# Fitting a nanobody to a helical surface of Urechis hemoglobin F-I

A surface that mixes oily and charged side chains poses a chemical problem. A binder must cover the hydrophobic groups while leaving nearby charges either a partner or access to water. The site considered here, on hemoglobin F-I from Urechis, is such a surface, and the binder is a 113-residue nanobody. All structures and effects on binding described here come from computation, not measurement.

Target sequence: MGLTTAQIKAIQDHWFLNIKGCLQAAADSIFFKYLTAYPGDLAFFHKFSSVPLYGLRSNPAYKAQTLTVINYLDKVVDALGGNAGALMKAKVPSHDAMGITPKHFGQLLKLVGGVFQEEFSADPTTVAAWGDAAGVLVAAMK

Starting nanobody: QVQLQESGGGLVQAGGSLRLSCAASGNISDLDRMGWYRQAPGKEREFVAAILSGGSTNYADSVKGRFTISRDNAKNTVYLQMNSLKPEDTAVYYCASKPSHYWGQGTQVTVSS

Backbone model:
Amino acid sequence: MGLTTAQIKAIQDHWFLNIKGCLQAAADSIFFKYLTAYPGDLAFFHKFSSVPLYGLRSNPAYKAQTLTVINYLDKVVDALGGNAGALMKAKVPSHDAMGITPKHFGQLLKLVGGVFQEEFSADPTTVAAWGDAAGVLVAAMK
Amino acid sequence: QVQLQESGGGLVQAGGSLRLSCAASGNISDLDRMGWYRQAPGKEREFVAAILSGGSTNYADSVKGRFTISRDNAKNTVYLQMNSLKPEDTAVYYCASKPSHYWGQGTQVTVSS
Repeated sequence: MGLTTAQIKAIQDHWFLNIKGCLQAAADSIFFKYLTAYPGDLAFFHKFSSVPLYGLRSNPAYKAQTLTVINYLDKVVDALGGNAGALMKAKVPSHDAMGITPKHFGQLLKLVGGVFQEEFSADPTTVAAWGDAAGVLVAAMK
Repeated sequence: QVQLQESGGGLVQAGGSLRLSCAASGNISDLDRMGWYRQAPGKEREFVAAILSGGSTNYADSVKGRFTISRDNAKNTVYLQMNSLKPEDTAVYYCASKPSHYWGQGTQVTVSS
């Protein structure tokens, strides 16, 4: 893992204090930012691909999908400094079948720090650590 | 391994107070992050409060201003002071630590009208 102990602690402390108690809200915000930046990628999500962006956050299929993703990311965050890379790599086969590549994961993960800064009280150290974590986690998938 | 034991629950009238305790034992080097969650019948477990070893805290909006989380590192104990209790606070309260696999057995809090 290419993250320092200090970077891992920053991510895990912020997550436990601010994110773990509101996983649904965090997931919805991250995915909304991602799909606003990459609206063509809505097509990957057949259960809500016809829902306009302004309707996504109240859509039950969207909320179920985002919660599923952040529950897995929760495991990855807990595993930073350990087997987080293996957890990310384990998702490659299922996402390859959908046409979702490590590049798409990177595009989503690079937005996490900014969402956490804007909405979930992340300080600049935590935001920078997420920037580095995005690269490290995506590299493990290749 | 960490073992967590909650205590201090009970029956209380609305507007009353309770103080919950969570005593930790075992490999206590893993107690940097401690929190309280609750689960009412038929509902999902929800976040109540969290505290880091350095003293930083966070609260669910529904309890801000009424509940206070604190810790005594010498006793390896985390507390939840619950004031101005409402019937909606009725739940089993669980202590948790990192990783999320360390949960107590829970203590029942019942708030009557």

Residues are numbered sequentially along each chain, without an antibody numbering scheme.

In the starting model, the binder's Asp32 and Arg33, in CDR1, form salt bridges with the target's Lys9 and Asp13, respectively. From CDR2, Ala50, Leu52 and Asn58 gather around the target's Leu17, while framework residue Phe47 rests on the target's Gly21. Each trial makes one change to the running best.

## CDR1 and CDR3 around the target's Phe16

The first trial, M34D in CDR1, is predicted to be very harmful. The binder's Met34 only grazes the target's Phe16, yet with aspartate the complex has no reliable pose. Methionine at this position usually points into a nanobody's core, so a buried charge may disturb the support for the loop. Met34 stays.

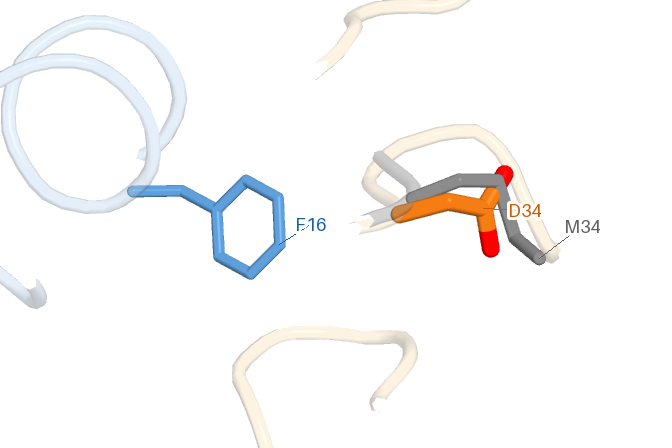
M34D beside the target's Phe16, with the old side chain in gray, the new one in orange and the target in blue. Each close-up shows one of several predicted models, with close polar atoms joined by dashes; some don't hold up in repeat predictions, and the text doesn't count them.

K98S, in CDR3, ranks higher. The binder's Lys98 makes no consistent contact with the target, whereas serine sits against the target's Phe16. A short, neutral side chain plausibly fits where a long, charged one is hard to accommodate. This design becomes the running best.

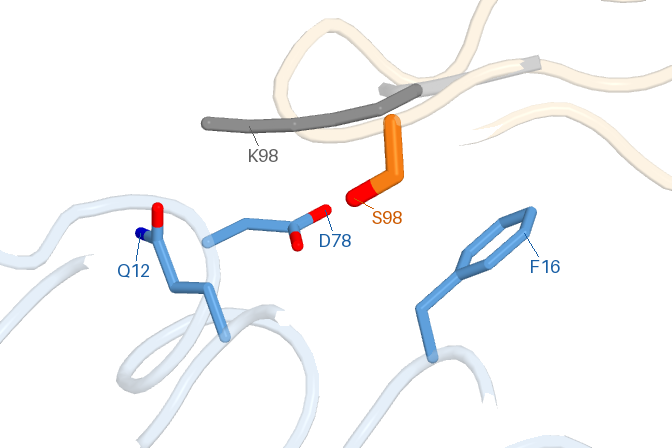
K98S with the target's Gln12, Phe16 and Asp78.

Next door, S97D ranks lower. Serine and aspartate both merely brush the target's Phe16, and the variant even gains a hydrogen bond from the binder's Arg33 to the target's Gln12. The contacts do not explain the decline, and Ser97 is retained.

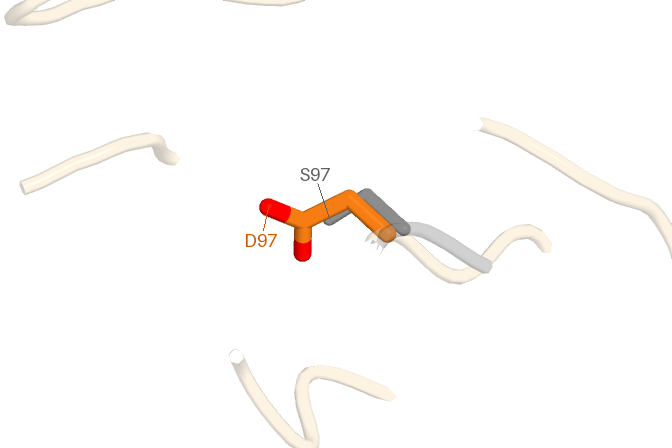
S97D, with no target residue near enough to be drawn.

A96I, also in CDR3, is expected to help. Alanine hardly reaches the target's Phe16, but isoleucine packs against it, and the binder's His101 now lies against the target's Lys20. The larger hydrocarbon probably fills space beside the aromatic ring. The running best now carries both Ile96 and Ser98.

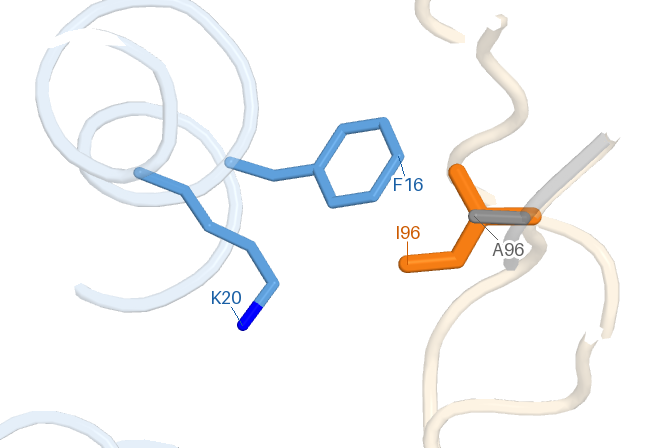
A96I with the target's Phe16 and Lys20.

## The Leu17 backbone and the CDR3 face

In CDR2, N58Y ranks far worse. The binder's Asn58 both touches the target's Leu17 and hydrogen-bonds to its backbone; tyrosine keeps only the packing. The pose shifts, and the binder's Tyr37 gains hydrogen bonds to the backbone of the target's Phe16 and Leu17, while the binder's His101 loses its hydrogen bond to Lys20 and its packing on Asp78. The bulky ring seems to force a poorer arrangement despite the new bonds, so Asn58 remains.

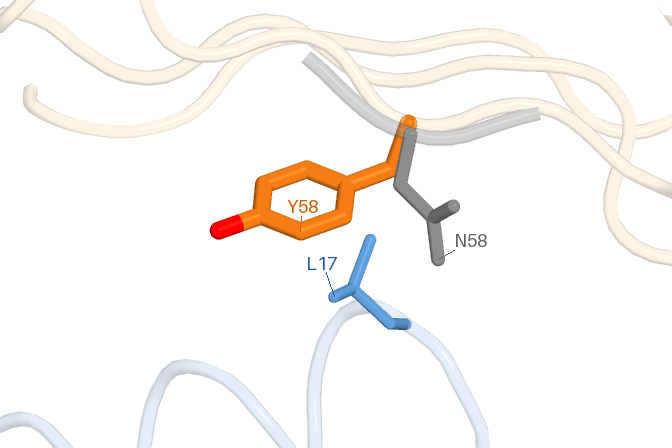
N58Y near the target's Leu17, with the old binder superimposed on the new pose.

Back in CDR3, the prediction for S98L is strongly harmful. Serine fits against the target's Phe16, but leucine yields no dependable pose. Although leucine is often a good partner for an aromatic ring, there may be too little room for it here. The change is discarded.

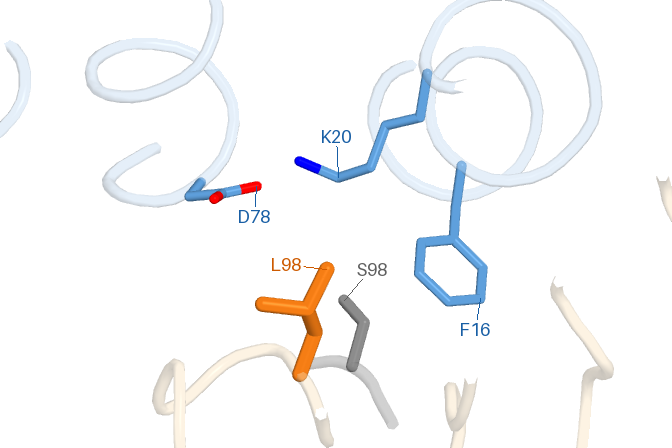
S98L with the target's Phe16, Lys20 and Asp78.

I96R is expected to hurt badly. Arginine gives up isoleucine's packing on the target's Phe16 and brings a positive charge close to the target's Lys20. The binder's His101 also loses its hold on that lysine. Trading a hydrophobic contact for repulsion is the likely cost, and Ile96 is kept.

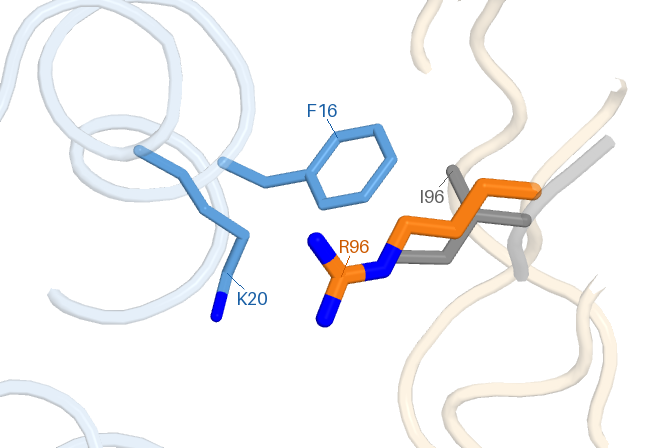
I96R with the target's Phe16 and Lys20.

With S98R, the design ranks much lower. In place of serine's contact with the target's Phe16, there is no trustworthy pose to inspect. Arginine differs greatly from leucine in polarity, so their shared bulk is a reasonable suspect. Ser98 stays.

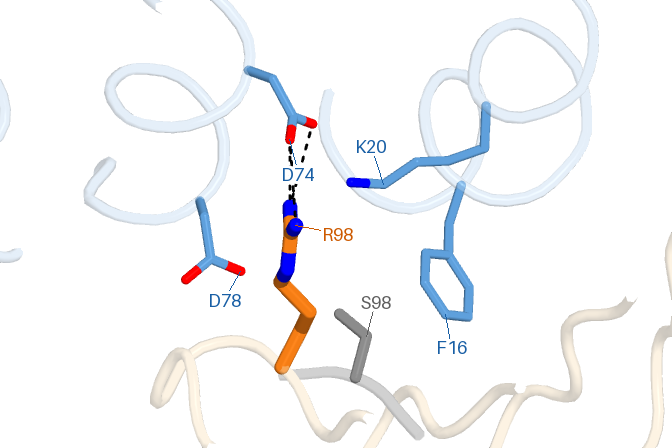
S98R with the target's Phe16, Lys20, Asp74 and Asp78.

## The charged residues and the CDR2 rim

R33W, in CDR1, is predicted to be very harmful. The binder's Arg33 lies along the target's Gln12, Asp13 and Phe16, hydrogen-bonding to the glutamine and forming a salt bridge with the aspartate, though it also sits near the like-charged Lys9. Tryptophan offers a broad surface but cannot make the salt bridge, and no convincing pose emerges. Arginine is retained.

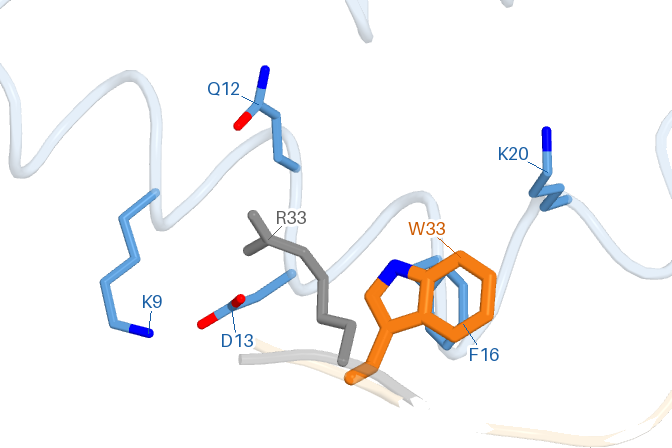
R33W with the target's Lys9, Gln12, Asp13, Phe16 and Lys20, the variant overlaid on the earlier design's pose.

The CDR2 change S56T is predicted to be harmless, ranking about level with the running best. Threonine's extra methyl group turns a glancing contact with the target's Leu17 into packing, while the binder's His101 loses its hydrogen bond and packing with the target's Lys20. These effects may cancel, or both may be minor. The change is not carried forward.

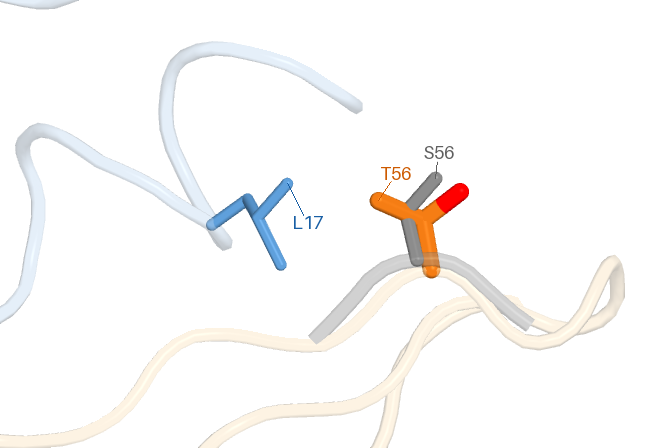
S56T beside the target's Leu17.

S98K restores the original lysine, now alongside Ile96, and ranks far worse. Like serine, it touches the target's Phe16, and it adds a salt bridge to the target's Asp78. However, it also approaches the positive Lys20, with which the binder's His101 loses contact, and the binder's Asp32 comes near the target's negative Asp13. The salt bridge apparently cannot pay for the added bulk and repulsion, so serine stays.

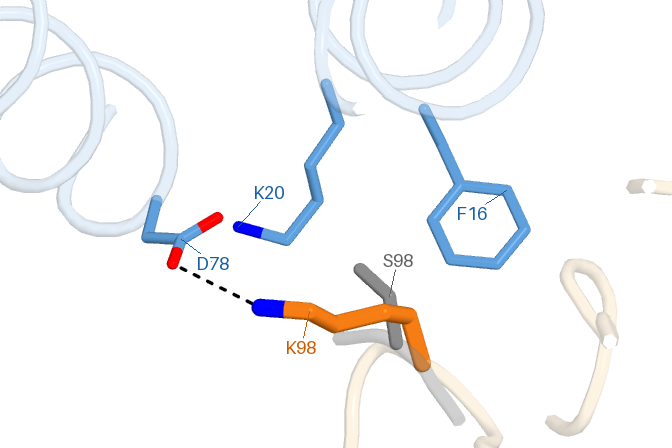
S98K with the target's Phe16, Lys20 and Asp78.

R33L also ranks far below the running best. Leucine is smaller than tryptophan, yet it too leaves the binder without a reliable pose, suggesting that excess size is not the whole problem. It can replace neither arginine's salt bridge to the target's Asp13 nor its hydrogen bond to Gln12, and it is set aside.

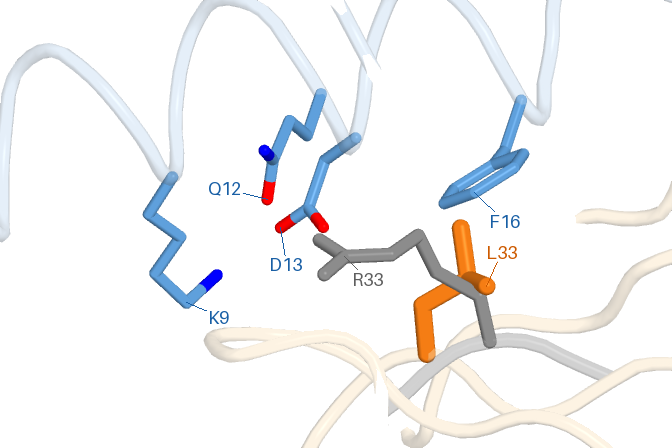
R33L with the target's Lys9, Gln12, Asp13 and Phe16.

## The three loops along Phe16 and Leu17

In CDR2, N58T is expected to hurt greatly. Threonine is small and polar, but no credible pose forms. Its hydroxyl sits closer to the main chain than asparagine's amide and may not reach the backbone of the target's Leu17. Together with the tyrosine result, this points to a need for precise hydrogen-bond geometry, and Asn58 is kept.

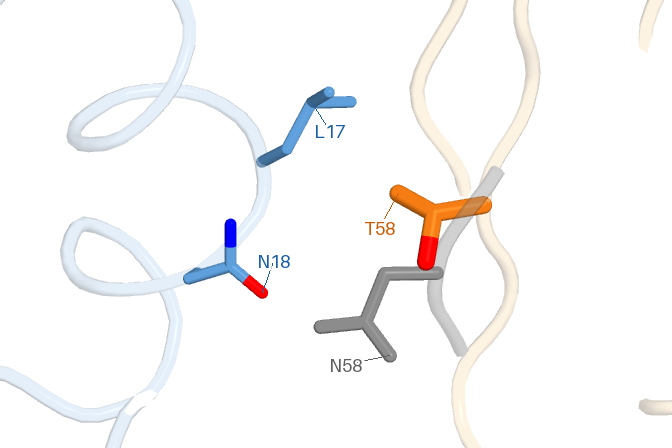
N58T with the target's Leu17 and Asn18.

S98V ranks lower, though by less than leucine, arginine or lysine do at this CDR3 position. Valine preserves the packing on the target's Phe16, while the binder's Asp32 again ends up near the target's Asp13. The milder penalty fits a tight space that suits serine and only partly tolerates a branched side chain. Ser98 remains.

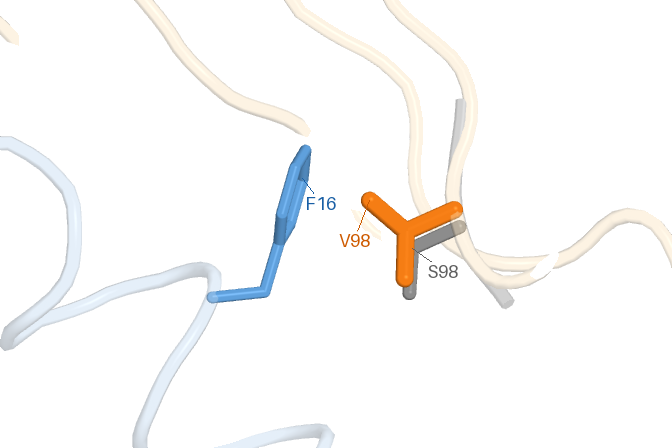
S98V beside the target's Phe16.

For R33M in CDR1, the prediction is severely harmful. Methionine resembles arginine's long, flexible stem without its charged tip, and it gives no dependable pose. All three uncharged replacements fare alike, which suggests that the polar contacts with the target's Asp13 and Gln12 are important. Arg33 stays.

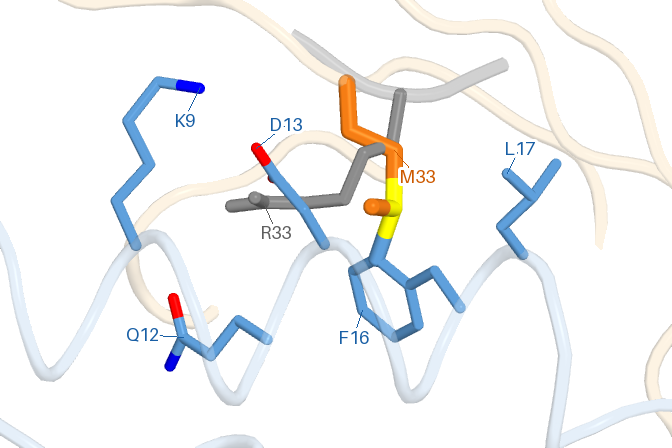
R33M with the target's Lys9, Gln12, Asp13, Phe16 and Leu17.

T57V, in CDR2, leaves the ranking essentially unchanged. Valine swaps a hydroxyl for a methyl group in much the same shape, and both residues only skim the target's Leu17. That hydroxyl seems to matter little, and the running best keeps Thr57.

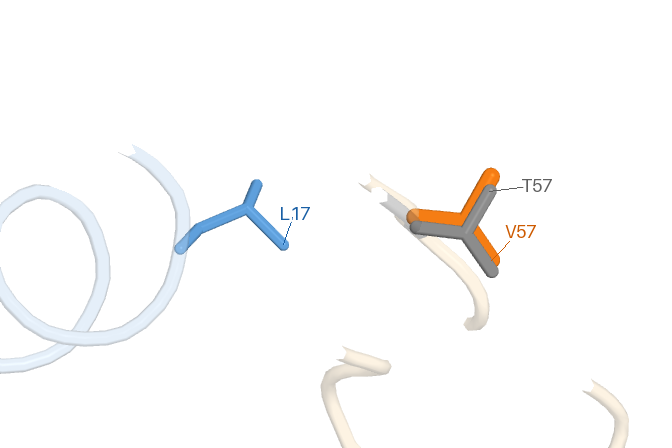
T57V beside the target's Leu17.

## The whole interface

The best design overall combines K98S and A96I. It ranks far higher than the starting nanobody, and its interface is predicted with confidence.

Final nanobody: QVQLQESGGGLVQAGGSLRLSCAASGNISDLDRMGWYRQAPGKEREFVAAILSGGSTNYADSVKGRFTISRDNAKNTVYLQMNSLKPEDTAVYYCISSPSHYWGQGTQVTVSS

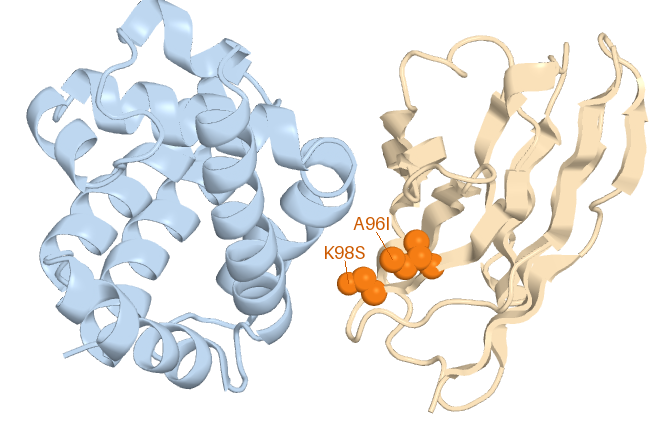
The whole final complex, with the target in pale blue, the binder in pale orange and the side chains that differ from the start as orange spheres.

The predictions favor a binder that fits closely around the target's Phe16 and Leu17, with polar anchors on either side. Against Phe16, they favor hydrophobic isoleucine at binder position 96 and small serine at 98. The anchors are Arg33, whose positive tip meets the target's Asp13 and Gln12, and Asn58, whose amide reaches the Leu17 backbone. The binder's Ala50, Leu52, Phe47 and His101 complete the modelled interface, although no trial changes them directly, and positions 56 and 57 tolerate the conservative changes tried.

The predictions disfavor aspartate at binder positions 34 and 97, larger side chains at 98, positive charge at 96 or 98 near the target's Lys20, and replacements that strip either anchor of its polar contacts.